User: The target is a DUF2513 domain-containing protein from an unclassified Bradyrhizobium.

Target sequence: MTRNMDTIRTLLLRLEALPIPTGAPFVLIDGNSEGVKVLADEDPRDLTYHLGLLKDKGLITSPGTNNMDSRIRFSGLSWDGYDFLDSVRDDKIWLKTKGAVERAGGFTLDLIIDLAKGFLKKQIENQTGIKL

Starting nanobody, numbered sequentially along the chain: QVQLQESGGGLVQAGGSLRLSCTTSGLDISRASLSWFRQAPGEEREFVGAIISGEPDPDYADSVKGRFTISRDNAKNTFYLQMNSLKTEDTAVYYCAATTKSTWFLEAEYDYWGQGTQVTVSS

Co-folded model of the target and the binder:
């Protein structure tokens, strides 16, 4: 399993839309869960791996202590998760961000966020004429 | 055929206690995730609490934590909701639900549901 930033973005979009039952403190999810695995050709093990990365980086809120299984307690996106997702929500911004990261020869989450925010700022300036 | 049947509902005064039972047939509850939900008229169904397969402790909604306790009796294929310190806002139809899937969380993923039992808490 290797880290794939398209998968990270896709999972955050899906998790944002996940219907947590009213009153539930969390749901248990993995790569097989409805709303996590959407396409038939997605590998549930790869999705589970990426859910773990989201938790470890603090992009999602995961209450309590981990059990010995691979399921993740999920209660919502964190502020950092929203900050990342909002920066890369636009497909054109995401494409530009990935291109810049690949040319740099590697990436960190902080670099991705900084690049995406820079491209988003320029896009807003071009669309509105307002200098930010 | 898997069947779940709630019992033990009724009228109780605020501050009182009530125990709901969910009797199951055709299901090995020792390997299932077992949940209680409730729905007041005109409201969305809401989570109350669960025993989740593979998890050490039951989990509860914040609104009932410390007042309600879920337990099970595998020999009787029955699980329970002990409700203490009842409040008028606990008035609802209570449903038991179960699944044998490895993932628990969404109402759509519970395979089996009871018919519901009314709990009414009077002031």
């Amino acid at each position: 399993m290797t880290r794939n930033m398209d998968t990270i973005r896709t999972l955050l979009l899906r998790l944002e839309a996940l219907p947590i039952p009213t009153g539930a403190p969390f749901v248990l999810i993995d790569g097989n869960s409805e709303g996590v695995k959407v396409l038939a050709d997605e590998d549930p093990r790869d999705l589970t791996y990426h859910l773990g990365l989201l938790k470890d980086k603090g992009l999602i809120t995961s209450p309590g202590t981990n059990n010995m299984d691979s399921r993740i307690r999920f209660s919502g996106l964190s502020w950092d998760g929203y900050d990342f997702l909002d920066s890369v929500r636009d497909d054109k911004i995401w494409l530009k961000t990935k291109g810049a990261v690949e040319r740099a020869g590697g990436f960190t989450l902080d670099l991705i966020i900084d690049l995406a925010k820079g491209f988003l700022k320029k896009q807003i300036e071009n669309q509105t004429g307002i200098k930010l | 055929q898997v069947q779940l049947q709630e019992s033990g509902g009724g009228l109780v005064q605020a501050g009182g206690s009530l125990r709901l039972s969910c009797t199951t047939s055709g299901l090995d509850i020792s390997r299932a995730s077992l949940s209680w939900f409730r729905q007041a008229p005109g409201e969305e169904r809401e989570f109350v609490g669960a025993i989740i397969s593979g998890e050490p402790d039951p989990d509860y909604a914040d609104s009932v934590k410390g007042r309600f306790t879920i337990s099970r009796d595998n020999a009787k294929n029955t699980f329970y909701l002990q409700m203490n310190s009842l409040k008028t806002e606990d008035t609802a139809v209570y449903y038991c639900a179960a699944t044998t899937k490895s993932t628990w969380f969404l109402e759509a993923e519970y395979d089996y549901w009871g018919q519901g039992t009314q709990v009414t808490v009077s002031s």

Model: Every structure and outcome here is a computational prediction, not a measurement.

User: Would S53P hurt how this binder sticks to the target?

Model: Yes, it's predicted to hurt. The binder's S53, in CDR2, makes a backbone hydrogen bond to target R71. Proline restricts the backbone and has no amide hydrogen, so it may disturb that arrangement, but the mutant cannot be placed reliably enough to tell. The starting design remains the incumbent.

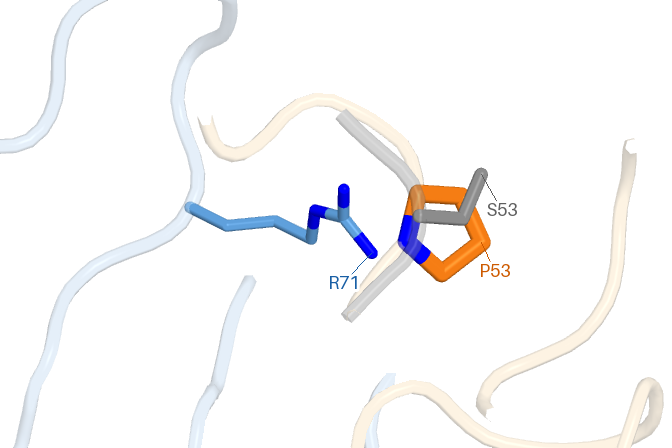
S53P beside target R71, with the old side chain gray, the new one orange and target residues blue. The close-ups each come from a single predicted structure, whose polar contacts are dashed; the description keeps to bonds found in a majority of the models.

User: Should I expect E55N+W104F to leave binding intact, or change it?

Model: Change it, much for the worse in the prediction, so the incumbent stays. In CDR2, E55 forms a salt bridge with target R73, though it also lies near the target's negative D69. In CDR3, W104 rests against target F26 and L28. Asparagine removes the charge and phenylalanine shrinks the ring, but the mutant's position is uncertain and neither substitution can be blamed alone.

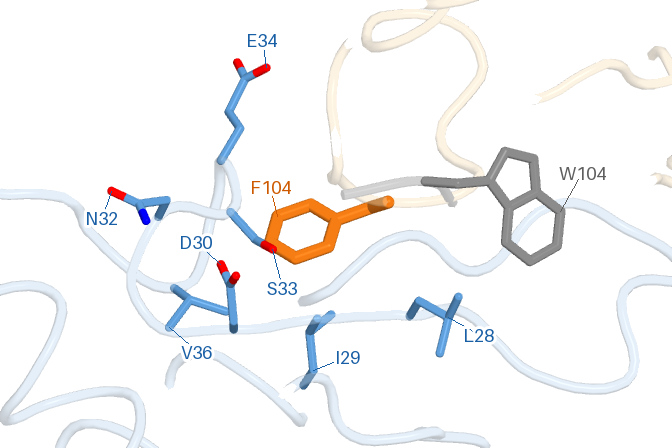
W104F, with the mutant overlaid on the earlier design's pose, near target L28, I29, D30, S33 and E34.

User: How would you describe the impact of W104A on binding?

Model: Positive, according to the prediction. The tryptophan's packing goes, but A104 makes a backbone-to-backbone hydrogen bond with L28, on a target strand. The binder's S102 also gains a hydrogen bond to target D30, while its I52 loses contact with L28. A small side chain probably lets CDR3 approach the strand more closely. This mutant becomes the incumbent.

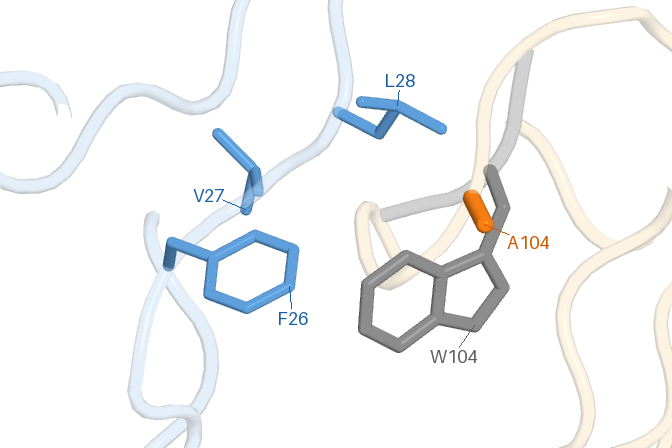
W104A beside target F26, V27 and L28.

User: Should I prioritize S53E+T103S when choosing which binders to make?

Model: Yes, prioritize it; predicted binding rises. E53 keeps the backbone hydrogen bond to target R71. In CDR3, T103 lies against target L28, I29 and S33, whereas S103 hydrogen-bonds to S33, and the neighboring A104 now nestles against L28. Losing threonine's methyl group may let the loop settle, though neither substitution is isolated. Both carry forward.

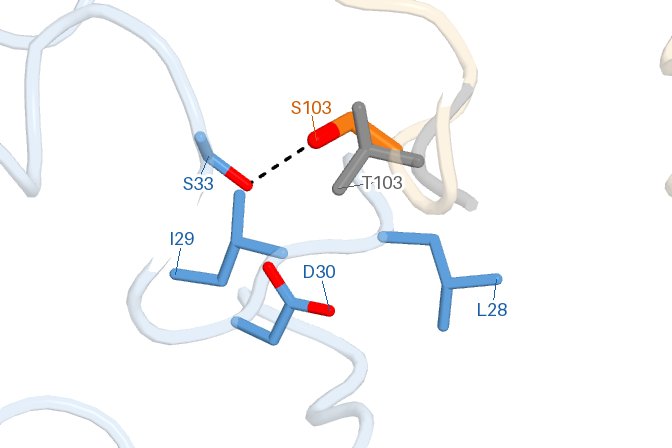
T103S beside target L28, I29, D30 and S33.

User: Would A104I hurt the binder's hold on the target?

Model: Yes, it's expected to hurt. Isoleucine keeps both the backbone hydrogen bond and the packing with target L28, and the binder's S103 adds packing against target S33, so the contacts don't explain the drop. A bulkier, branched side chain may fit less comfortably so near the strand. The incumbent keeps A104.

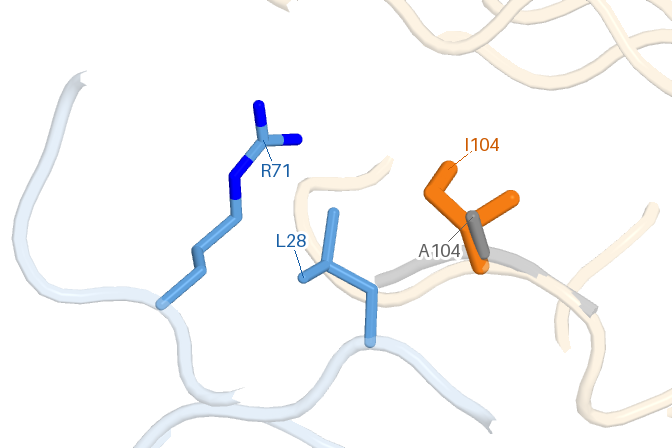
A104I beside target L28 and R71.

User: Would G54S+S103T leave binding intact, or change it?

Model: Change it, for the worse, as modelled. G54 in CDR2 only grazes target R71; S54 hydrogen-bonds to it, but the binder's E53 loses its own backbone bond to that arginine. T103 gives up the hydrogen bond to target S33 and returns to lying against L28, I29 and S33. Either trade could be responsible, and neither substitution is kept.

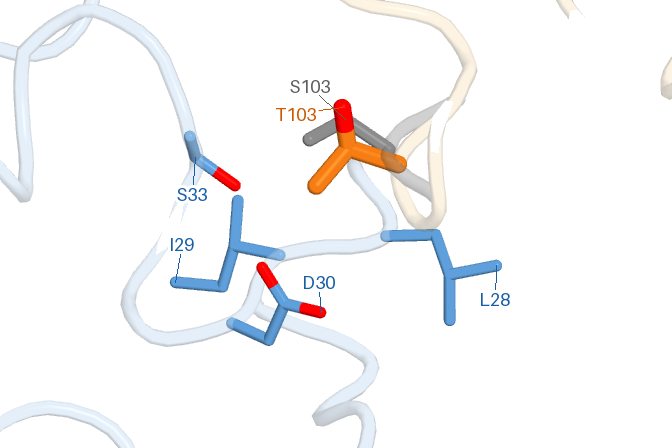
S103T beside target L28, I29, D30 and S33.

User: What is the impact of I52L+D59E on binding?

Model: Negative, the prediction suggests. Both positions are in CDR2. L52 touches target F26 and L28 as isoleucine does, and E59 stays against F26 while adding a salt bridge to target R73. Elsewhere, the binder's S103 gains packing with target S33, but A104 loses its packing with L28. An added salt bridge does not guarantee a better design, and the incumbent stands.

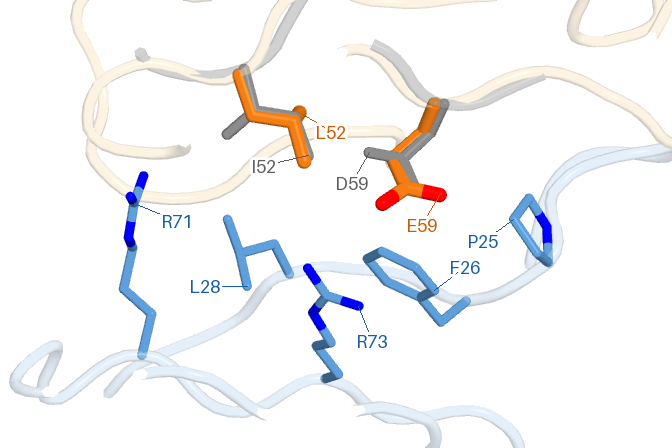
I52L+D59E beside target P25, F26, L28, R71 and R73.

User: Should I prioritize E109D?

Model: No, deprioritize it; computed binding falls. E109 in CDR3 lies along target S33 and E34 and hydrogen-bonds to the E34 backbone, despite their like charges. Aspartate, one carbon shorter, loses those contacts yet stays near E34's negative charge. The binder also loses the S103 bond to S33 and the A104 packing against target L28. Glutamate's reach seems to matter, so E109 stays.

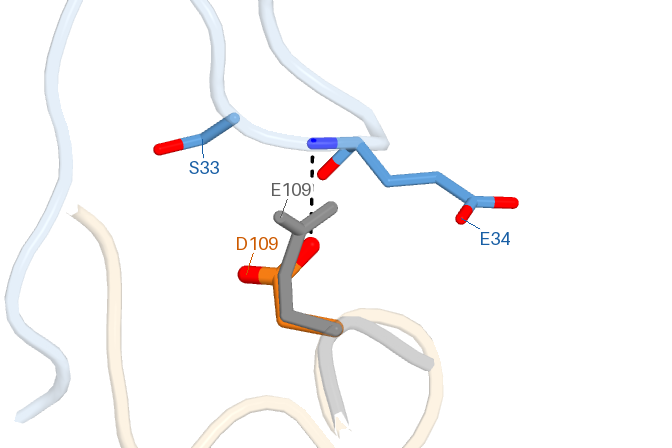
E109D beside target S33 and E34.

User: Would S102N+A104I hurt how the binder sticks?

Model: Yes, it's predicted to hurt. N102 in CDR3 preserves serine's hydrogen bonds to target D30 and R71 and adds packing against R71, while I104 preserves alanine's contacts with target L28. Nothing in those contacts explains the decline, but A104I is unfavorable alone and may account for it. The incumbent is unchanged.

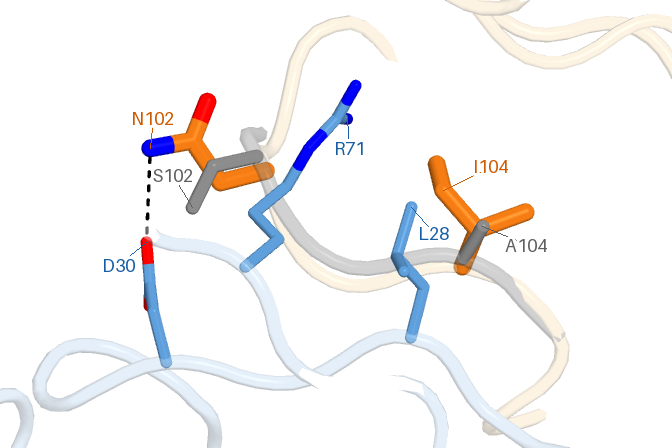
S102N+A104I beside target L28, D30 and R71.

User: Should I expect F105I+Y110L to leave binding intact, or change it?

Model: Change it, greatly for the better in the prediction. Both positions are in CDR3. F105 sits against target P25, F26 and V27, whereas I105 contacts P21, F26 and V27, so a branched aliphatic side chain may suit this nonpolar patch better than a flat ring. Neither Y110 nor L110 touches the target consistently, but an effect on loop shape is possible, so the credit belongs to the pair. This is the new incumbent.

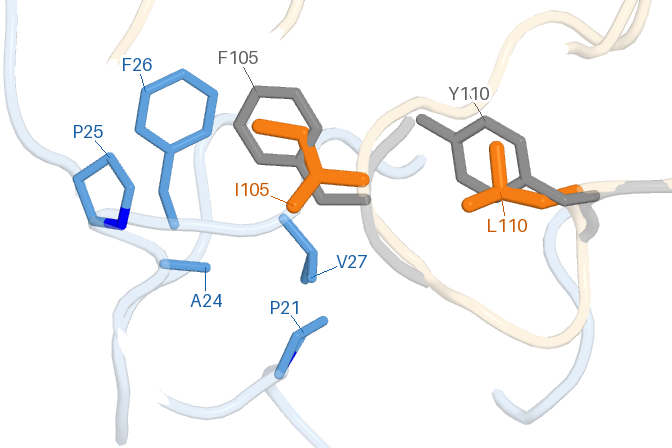
F105I+Y110L with target P21, A24, P25, F26 and V27.

User: How would you describe the impact of E55L+E109K?

Model: Strongly negative, as computed. L55 touches target L28 but gives up the salt bridge to R73. K109 turns the repulsion with target E34 into a salt bridge, yet loses the hydrogen bond to its backbone and the contact with S33. The binder's S102 also loses its bond to target D30, and A104 and I105 lose packing with target L28 and P21, respectively. CDR3 appears less well seated, and the incumbent stays.

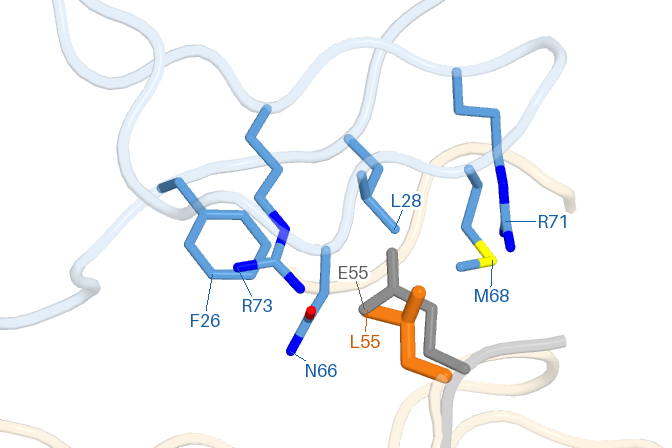
E55L near target F26, L28, R71 and R73.

User: Should E55Y+S103F be a priority to make?

Model: No, deprioritize it; predicted binding falls sharply. Tyrosine removes the charge that pairs with target R73, and phenylalanine replaces the small hydroxyl side chain bonded to target S33. Either ring might also crowd the interface, but no dependable bound arrangement emerges to show it. Neither carries forward.

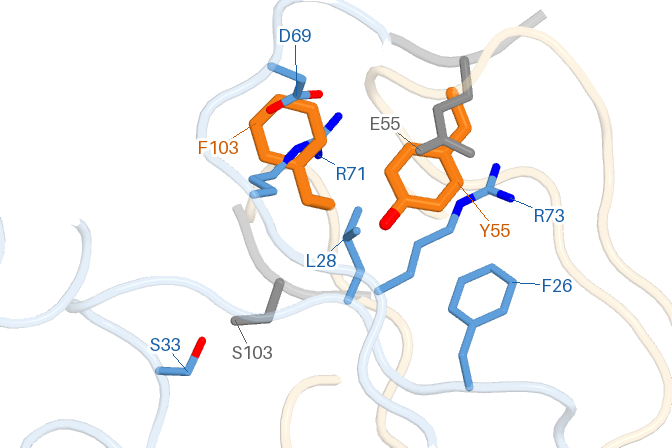
E55Y+S103F, overlaid on the earlier design's pose, near target F26, L28, S33, D69, R71 and R73.

User: Would A104E hurt binding?

Model: Yes, it's predicted to hurt badly. E104 forms a salt bridge with target R71 but loses both the backbone hydrogen bond and the packing with L28. The binder's I52 picks up contact with L28, while A108 and E109 lose packing with target E34 and S33, respectively. The charge pair seems a poor exchange for close backbone pairing. A104 stays.

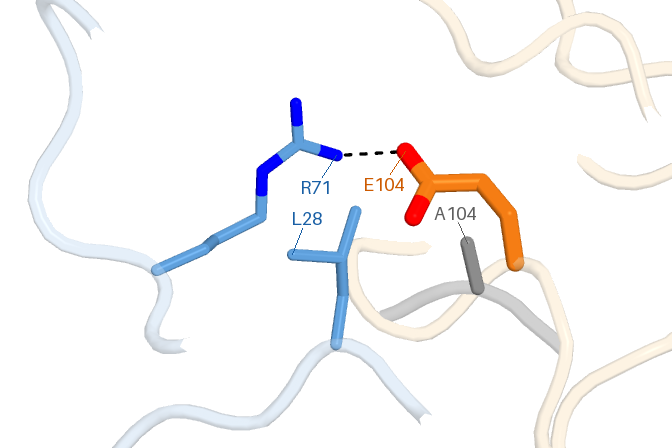
A104E beside target L28 and R71.

User: Would I105P+E109G leave binding intact, or change it?

Model: Change it, with a large predicted loss. P105 keeps target V27 but lets go of P21 and F26. G109 merely brushes target E34, shedding the repulsion along with the hydrogen bond and packing. The binder's A104, E107 and A108 lose packing too, so rigid proline and flexible glycine may be reshaping CDR3. The incumbent stands.

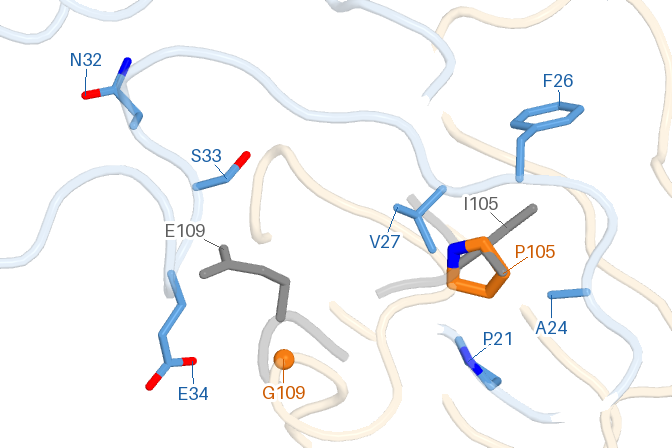
I105P+E109G near target P21, F26, V27, S33 and E34.

User: What impact does I105G have on binding?

Model: A negative one, as modelled. Without a side chain, G105 only skims target P21 and V27 and loses F26. The binder's A104 and A108 also lose packing with target L28 and E34, respectively. This suggests that nonpolar bulk at 105 helps anchor the loop, and the incumbent keeps I105.

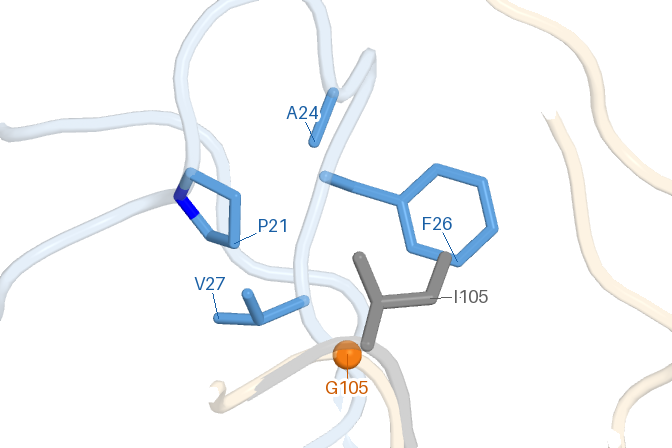
I105G beside target P21, A24, F26 and V27.

User: Which design ranks best overall?

Model: The one carrying S53E+T103S+W104A+F105I+Y110L. It is predicted to bind far better than the start, with a confidently modelled interface.

Its sequence: QVQLQESGGGLVQAGGSLRLSCTTSGLDISRASLSWFRQAPGEEREFVGAIIEGEPDPDYADSVKGRFTISRDNAKNTFYLQMNSLKTEDTAVYYCAATTKSSAILEAELDYWGQGTQVTVSS

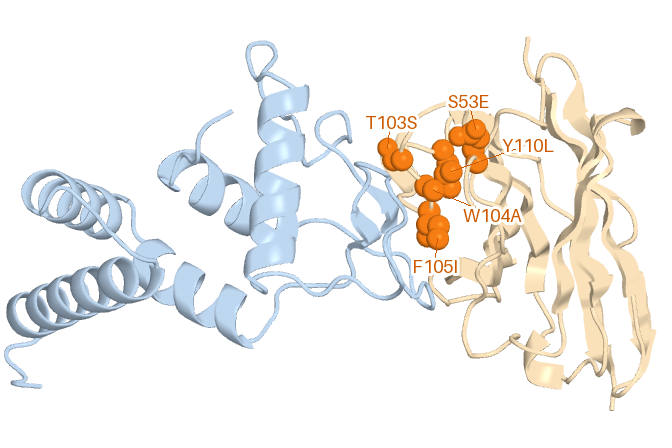
The whole final complex, with the target pale blue, the binder pale orange and side chains that differ from the start as orange spheres.

User: What does this target want from a binder?

Model: The predictions favor a CDR3 that lies close along the target strand at V27 and L28. That means a small alanine at binder position 104, with its backbone bonded to L28, and a nonpolar side chain such as isoleucine at 105, covering target P21, F26 and V27. Serines at 102 and 103 supply hydrogen bonds to target D30 and S33, and glutamate at 109 reaches the backbone of target E34.

In CDR2, the favored design keeps a backbone bond from position 53 to target R71, and E55 paired with target R73. Every mutant replacing E55 fares far worse, though each carries another substitution. The framework's F37, E44, E46, F47 and A61 meet the target loop from P21 to P25, but their preferences are untested.

The predictions disfavor proline at 53, bulky or acidic side chains at 104, glycine at 105 and the shorter aspartate at 109. They also suggest avoiding new salt bridges that come at the expense of backbone hydrogen bonds and close packing.